Minibinder design against a Thermoprotei CYTH domain-containing protein

A lone tyrosine stands among the aliphatic side chains on the strands of this site, which belongs to a CYTH domain-containing protein from Thermoprotei. Next to the strands lies a helix with a hydrophobic face, and arginines mark the edges. The binder is a 73-residue minibinder that meets this surface with two helices. All structures and outcomes here come from a prediction model and its scoring, with nothing measured at the bench.

Target sequence: MEYEAKFEVKDHSDIERALKSLGAVYEEEVFEEDHYIDLYPCIKLRERDEALRVRISEGSRSRRGEITYKGPKIRKDLKARDEITVEVRDPRGLVEIFRRLGFKSHVIRKRRKIYRLGVYKIFLDDVEAVGRFVEIEVEGVSSPEEFLERIKKFKSLIGITGNHIVKSYLELWLEGRRGEET

Starting binder: SDDEDLEEVLQKFQQLLQKHQMKMAELEKKYEGDDGDREEYEKEATNLRQELLQDMLDVVEDSERRRRRRRRQ

In the starting model, the binder's first helix lays Leu6, Val9, Leu10, Phe13 and Leu17 along the target helix that carries Ile97 and Leu101. The second binder helix runs from the target's Ile43 and Arg48, across the strands bearing Tyr69, to the loop at Arg89. Each candidate is made from the best design so far, called the parent, and is compared with it. Substitutions always refer to the binder.

Candidate 1. R49H outperforms the starting design in silico. Arg49, on the binder's second helix, packs against the target's Ile43 and Arg48, which brings two positive charges close together. Histidine keeps both packing contacts and forms a hydrogen bond to Arg48. The binder's Thr46 also gains a hydrogen bond to that arginine, and its Leu53 now reaches the target's Leu52. The benefit probably comes from replacing a repelling charge with a shorter, mostly neutral side chain that can accept a hydrogen bond. This candidate becomes the parent.

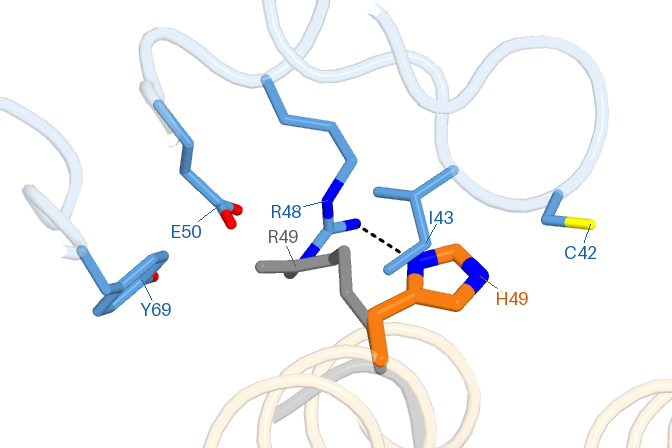
R49H near the target's Ile43 and Arg48, with the old side chain in gray, the new one in orange and target residues in blue. Only one of the repeated predictions is pictured each time, with dashes for its possible hydrogen bonds; a bond that most other predictions lack is treated as absent in the text.

Candidate 2. L52R is far inferior to the parent by the score. The binder's Leu52, one turn along from His49, rests on the target's Ile43. With arginine there, the model finds no reliable placement for the binder, so the new contacts cannot be read. A long, charged side chain is presumably a poor partner for the hydrocarbon surface that leucine covers. The parent stays.

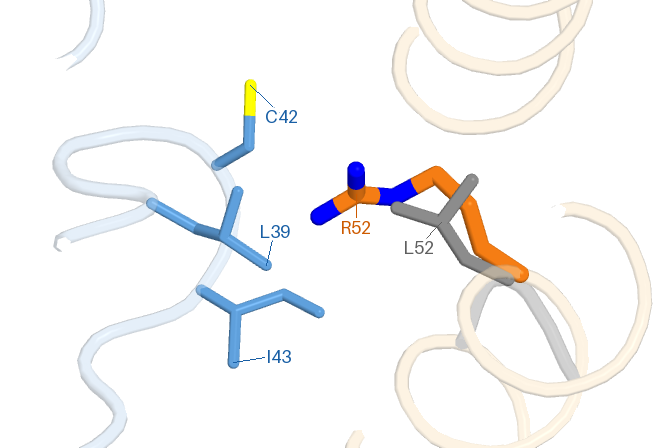
L52R laid onto the parent's pose, beside the target's Leu39, Cys42 and Ile43.

Candidate 3. E64T scores about level with the parent. Glu64, late in the binder's second helix, packs on the target's Val88 and hydrogen-bonds to the backbone of Arg89. The shorter threonine takes both its packing and its backbone hydrogen bond to the target's Glu87. Elsewhere, the binder's Asp2 and Asp5 form salt bridges with Arg89, its Val60 meets Val86, and its Arg71 no longer sits near Arg89. One set of polar contacts seems to stand in for another at this edge, and the substitution is not kept.

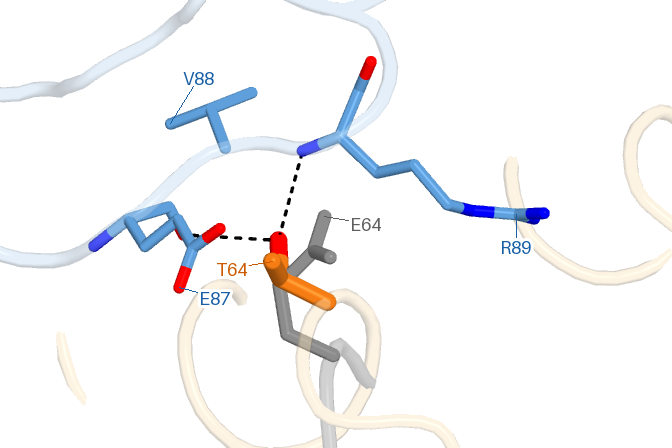
E64T with the target's Glu87, Val88 and Arg89.

Candidate 4. With L53Y, the design underperforms by a wide margin in silico. In the parent, the binder's Leu53 fits among the target's Ile43, Leu52 and Tyr69. The tyrosine variant yields no trustworthy complex. A likely reading is that this space suits a compact aliphatic group and cannot take a rigid ring tipped with a hydroxyl. Leucine is retained.

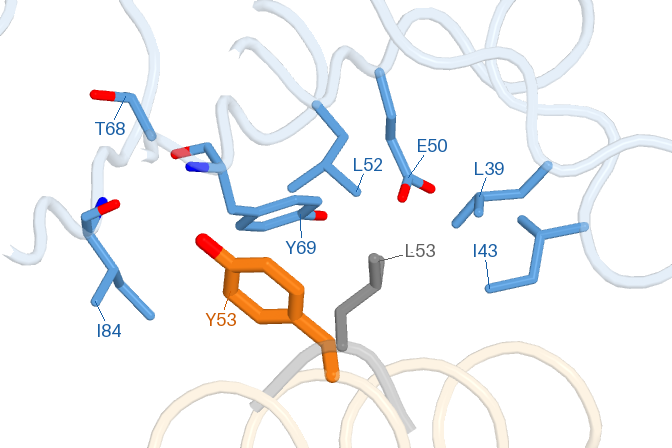
L53Y superimposed on the parent's pose, among the target's Ile43, Leu52 and Tyr69.

Candidate 5. L10V/F13N/L17M falls far below the parent by the score. All three positions lie on the contact face of the binder's first helix. Leu10 covers the target's Ile97 and Leu101; Phe13 spans its Leu94, Ile97, Phe98 and Leu101; and Leu17 reaches its Cys42, Leu101 and Phe103. After the substitutions, the binding mode is uncertain. Putting a small, polar asparagine at the center of this hydrophobic patch is a plausible cause, although its effect cannot be separated from the other two. None is carried forward.

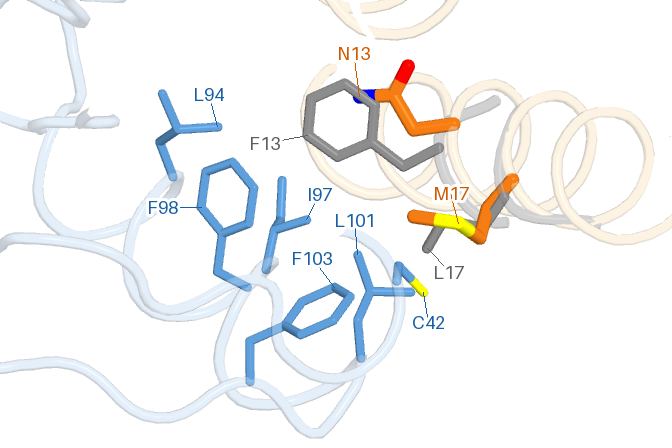
F13N and L17M laid onto the parent's pose, facing the target's Leu94, Ile97, Phe98, Leu101 and Phe103.

Candidate 6. L10V/F13V/Q50Y also underperforms heavily in silico, and the binder shifts on the target. Val13 keeps only Leu101 of the four target residues that phenylalanine covers, while Val10 trades the target's Ile97 for Arg100. On the second helix, Gln50 only grazes the target's Tyr69, whereas the new tyrosine packs on Ile84. In the shifted pose, the binder's Leu6 exchanges Gly93 for Arg100 and its Met56 gains Phe98, but its Leu53 loses Ile43 and its Leu57 loses Ile84. The two valines may be too short to hold the first helix in place, though Tyr50 could contribute to the shift as well. The parent is unchanged.

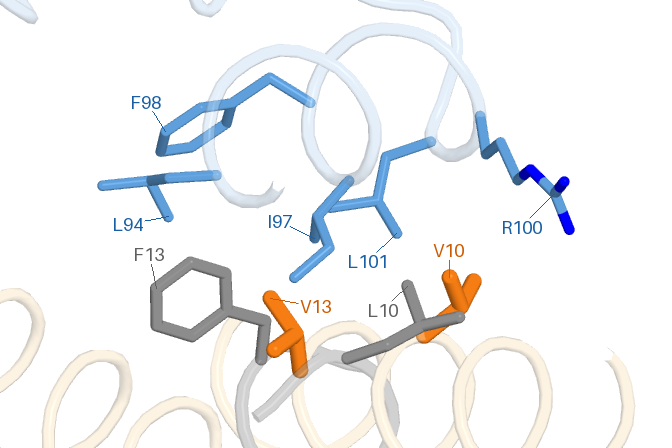
L10V and F13V against the target's Leu94, Ile97, Phe98, Arg100 and Leu101.

Candidate 7. By the score, L52I is much inferior to the parent. The binder's Leu52 packs on the target's Ile43, but isoleucine makes no consistent contact with the target. The two side chains are equal in size and similarly hydrophobic, which points to shape: isoleucine branches next to the backbone, and leucine one carbon farther out. Given the result with arginine, this position appears to need both a nonpolar surface and the right geometry. Leucine stays.

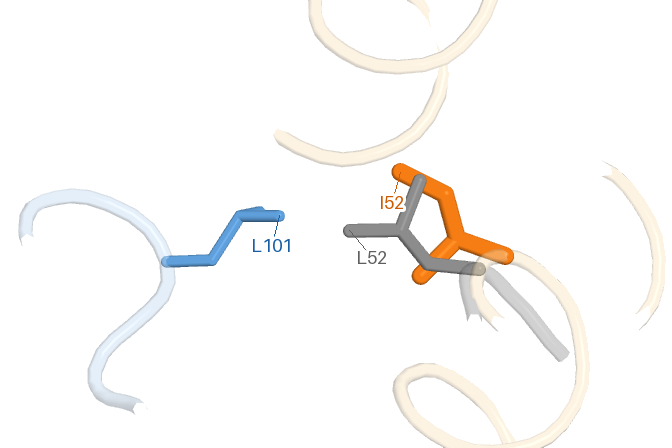
L52I with the old binder laid onto the new pose, and the target's Leu101 drawn.

Candidate 8. E7R/H20F/L52Q underperforms the parent severely in silico. In the parent's first helix, Glu7 forms a salt bridge with the target's Arg100, and His20 only brushes its Cys42 and Ile43. No dependable pose emerges for the variant. Arginine at position 7 would turn an attraction into a repulsion, and glutamine at 52 would offer a polar amide to the target's Ile43. Either could be costly, and the role of the new phenylalanine is unknown. All three are dropped.

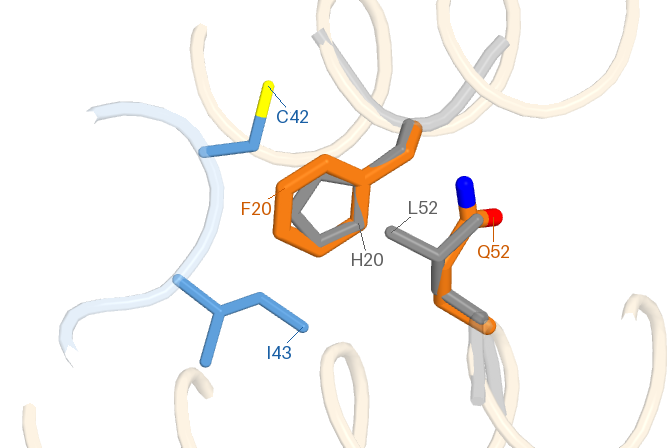
H20F and L52Q placed on the parent's pose, near the target's Cys42 and Ile43.

Candidate 9. L6I/E7M/E64Q proves far inferior by the score. Near the start of the binder's first helix, Ile6 still meets the target's Ile97 but loses the contact that leucine makes with Gly93. Met7 cannot form the salt bridge and hardly reaches the target's Arg100. Gln64 keeps the hydrogen bond to the backbone of the target's Arg89 but gives up packing on Val88. The binder's His49 also loses its hydrogen bond to Arg48. Several modest losses may add up here, and none can be singled out. The parent stands.

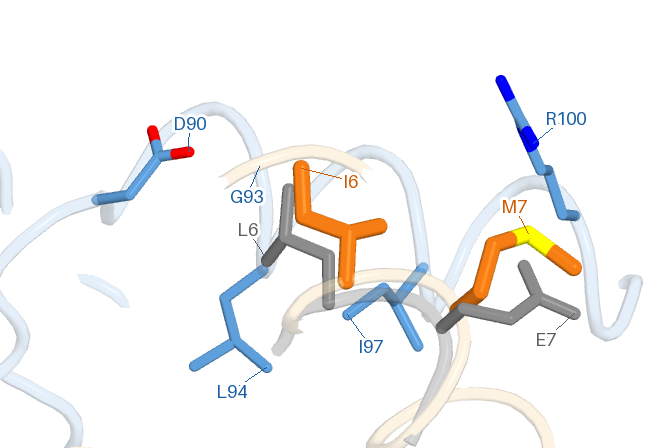
L6I and E7M beside the target's Gly93, Ile97 and Arg100.

Candidate 10. L57A sharply underperforms in silico. Leu57, on the binder's second helix, lies on the target's strand residues Ile67 and Ile84. Alanine reaches neither and makes only marginal contact with Val86, and the hydrogen bond from the binder's His49 to Arg48 disappears too. Alanine is well suited to a helix, so the likelier problem is that a methyl group leaves this hydrophobic surface uncovered. The substitution is discarded.

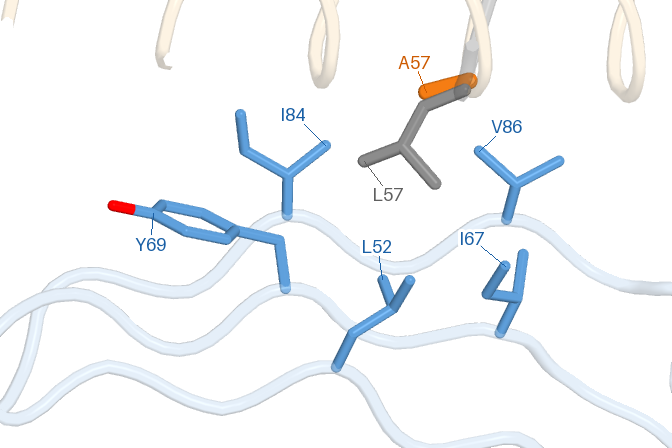
L57A over the target's Ile67, Ile84 and Val86.

Candidate 11. L57F neither outperforms nor underperforms the parent appreciably. Phenylalanine keeps leucine's contacts with the target's Ile67 and Ile84 and extends to its Leu52, Thr68, Tyr69 and Val86. Meanwhile, the binder's Leu53 loses the target's Leu52, and the binder's Val60 loses Leu94. The ring apparently fits at some cost to its neighbors, so broader contact at one position need not improve the whole interface. The parent keeps Leu57.

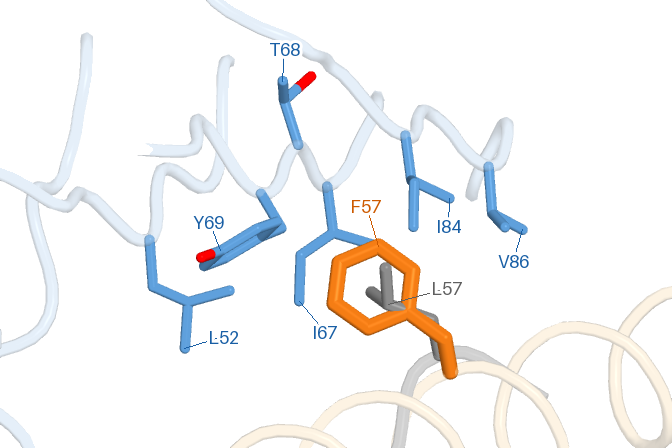
L57F among the target's Leu52, Ile67, Thr68, Tyr69, Ile84 and Val86.

Candidate 12. H49Y/L57W/R68W is greatly inferior to the parent by the score, and the model cannot settle on a complex. The substitutions remove the binder's His49, with its hydrogen bond to the target's Arg48, and its Leu57, which covers Ile67 and Ile84. They also remove Arg68, which pairs with the target's Glu87 while lying near the like-charged Arg89. Three large aromatic groups on the second helix may be more than the surface can accommodate. Tryptophan could exceed the room that phenylalanine finds at 57, but this combination does not establish that. None is kept.

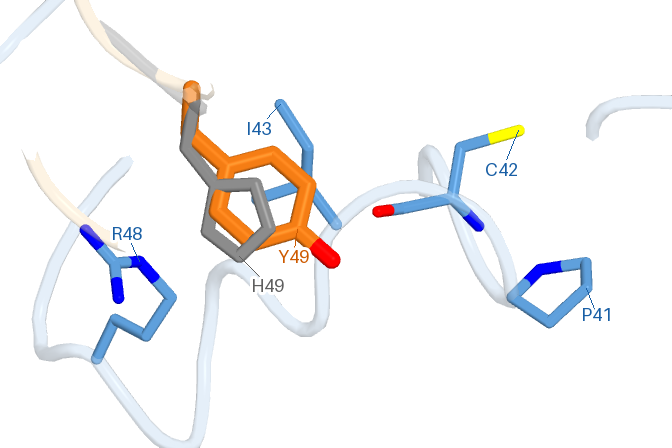
H49Y overlaid on the parent's pose, near the target's Pro41, Cys42, Ile43 and Arg48.

Candidate 13. In silico, M56Y underperforms by a large margin. Met56, on the binder's second helix, has only a glancing contact with the target's Phe98, yet with tyrosine the binder has no convincing pose. So light a contact does not explain the size of the loss. One possibility is that flexible methionine fits a confined space where a stiff ring with a polar tip does not. Methionine remains.

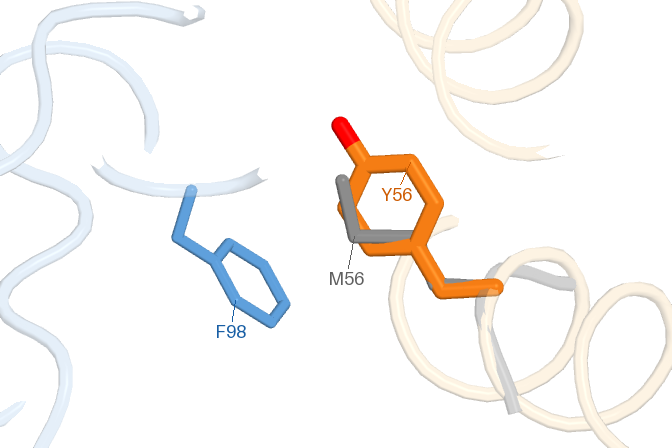
M56Y laid onto the parent's pose, next to the target's Phe98.

Candidate 14. L57W/E61A/R68F comes out far inferior by the score. Along the binder's second helix, it replaces Leu57 over the target's Ile67 and Ile84, removes the packing of Glu61 on Val86, and gives up the salt bridge from Arg68 to Glu87. The predicted placement is again unreliable. This candidate shares both Trp57 and the loss of Arg68 with candidate 12, so excess bulk and a missing charge pair both remain possible explanations. The parent is retained.

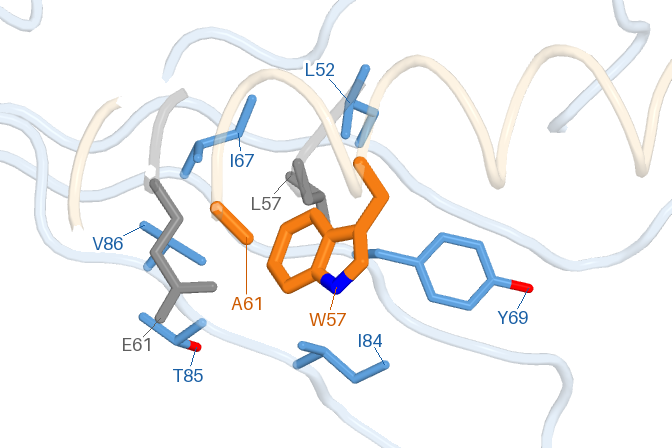
L57W and E61A near the target's Ile67, Tyr69, Ile84 and Val86.

Candidate 15. L10Y/L53I/R71D is superior to the parent by the score. On the first helix, Tyr10 keeps leucine's contacts with the target's Ile97 and Leu101 and adds packing on Arg100. On the second, Ile53 holds the target's Ile43 and Tyr69 but loses its Leu52, consistent with this space accepting a compact aliphatic group. Near the binder's C-terminus, Arg71 lies against the target's Arg89, whereas aspartate removes that like-charge pairing and makes little contact itself. Wider coverage of the target helix and reduced repulsion are both plausible sources of the gain, and the credit cannot be divided. All three substitutions pass into the new parent.

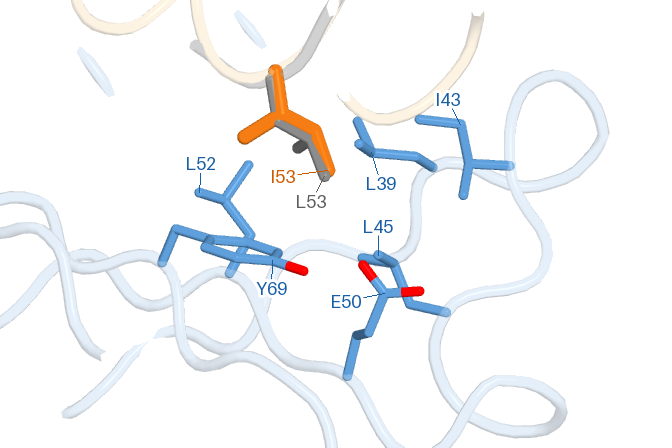
L53I among the target's Ile43, Leu52 and Tyr69.

Candidate 16. E7Q/Q54M/R67A is roughly tied with the new parent in silico. Gln7 loses the salt bridge to the target's Arg100 and has no lasting target contact. Met54, on the second helix, packs on the target's Tyr69 and Ile84, where glutamine only skims Ile84. Ala67 removes another positive charge from beside the target's Arg89, along with most of the packing there. Gains and losses may cancel, or each may be small. Either way, the Glu7 salt bridge can be given up in this combination. The set is not adopted.

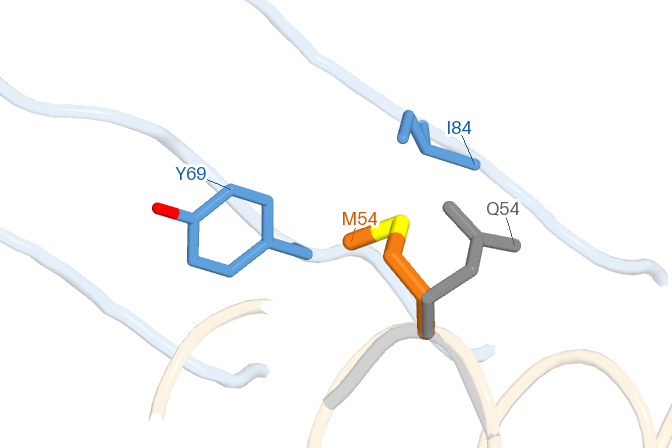
Q54M with the target's Tyr69 and Ile84.

Candidate 17. Y10F/H20F/L48I underperforms the parent drastically in silico. Phe10 retains the target's Ile97 and Leu101 but loses Arg100, and the salt bridge from the binder's Glu7 to that arginine goes as well. Phe20 packs on the target's Cys42, which histidine scarcely reaches. Binder position 48 has no regular target contact as either leucine or isoleucine. The tyrosine hydroxyl may help hold Arg100 in position, but these contact changes seem small for so large a drop, and effects of Phe20 or Ile48 on the binder's own packing cannot be excluded. The parent stays.

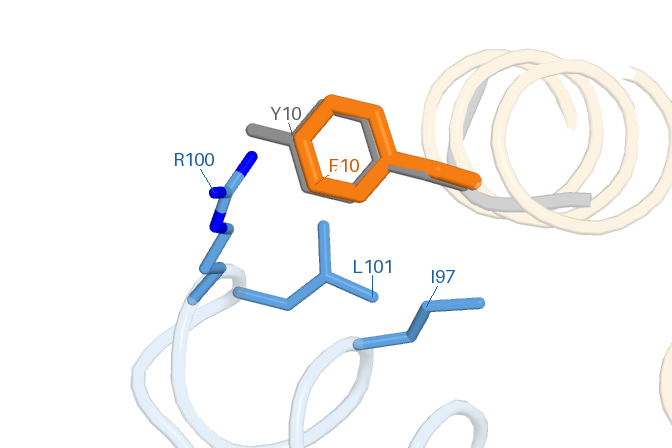
Y10F facing the target's Ile97, Arg100 and Leu101.

Candidate 18. D2S leaves the score essentially unchanged. Asp2, at the start of the binder's first helix, forms a salt bridge with the target's Arg89, while serine makes no persistent contact. A charge pair at an exposed helix end competes with water, which may explain why it counts for so little. The parent keeps Asp2.

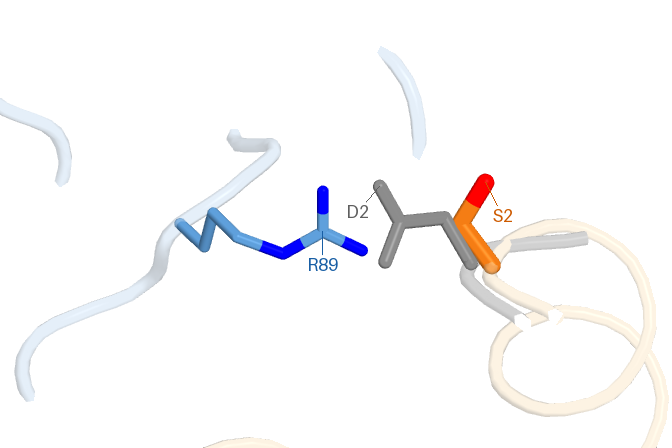
D2S near the target's Arg89.

The best design overall is candidate 15, which carries L10Y/R49H/L53I/R71D. It is far superior to the starting design by the score, and its interface is predicted with confidence.

Final binder: SDDEDLEEVYQKFQQLLQKHQMKMAELEKKYEGDDGDREEYEKEATNLHQELIQDMLDVVEDSERRRRRRDRQ

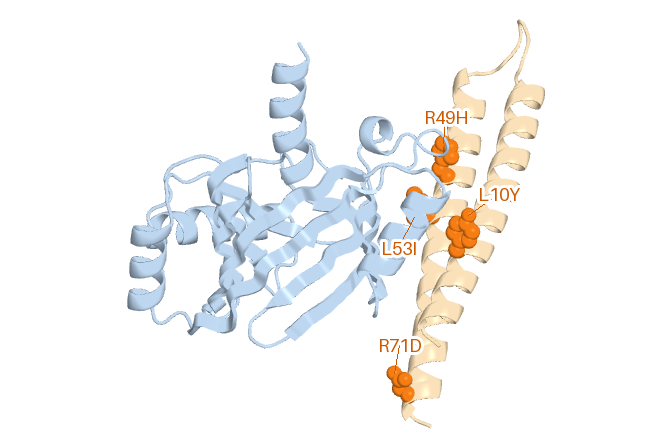
The final complex, with the target in pale blue, the binder in pale orange and the side chains that differ from the start as orange spheres.

The predictions favor a binder that covers the target's hydrophobic helix and strands with closely fitted side chains. On the first binder helix, Phe13 spans the target's Leu94, Ile97, Phe98 and Leu101, flanked by Leu6, Val9, Tyr10 and Leu17. Combinations that shrink positions 10 and 13 fare badly, and tyrosine at 10 has support only as part of a set.

On the second binder helix, single substitutions give firmer guidance. Position 52 favors leucine against the target's Ile43, over both isoleucine and arginine. Position 53 takes leucine or, in the combination tested, isoleucine beside the target's Tyr69. Tyrosine is disfavored at both 53 and 56, where methionine packs on the target's Phe98 in the final model. Position 57 needs enough hydrophobic bulk to cover the target's Ile67 and Ile84: leucine and phenylalanine serve, alanine does not, and both combinations containing tryptophan fare poorly.

At the rim, the predictions favor keeping positive charge away from the target's Arg48 and, less certainly, Arg89. Histidine is preferred to arginine at binder position 49. In the final model it packs on Arg48, while the binder's Thr46 supplies the hydrogen bond. Position 64 accepts glutamate or threonine, each bonding to the target backbone, and the salt bridge from the binder's Asp2 appears dispensable. Predicted binding depends most clearly on the size and shape of the hydrophobic side chains at the center of the interface.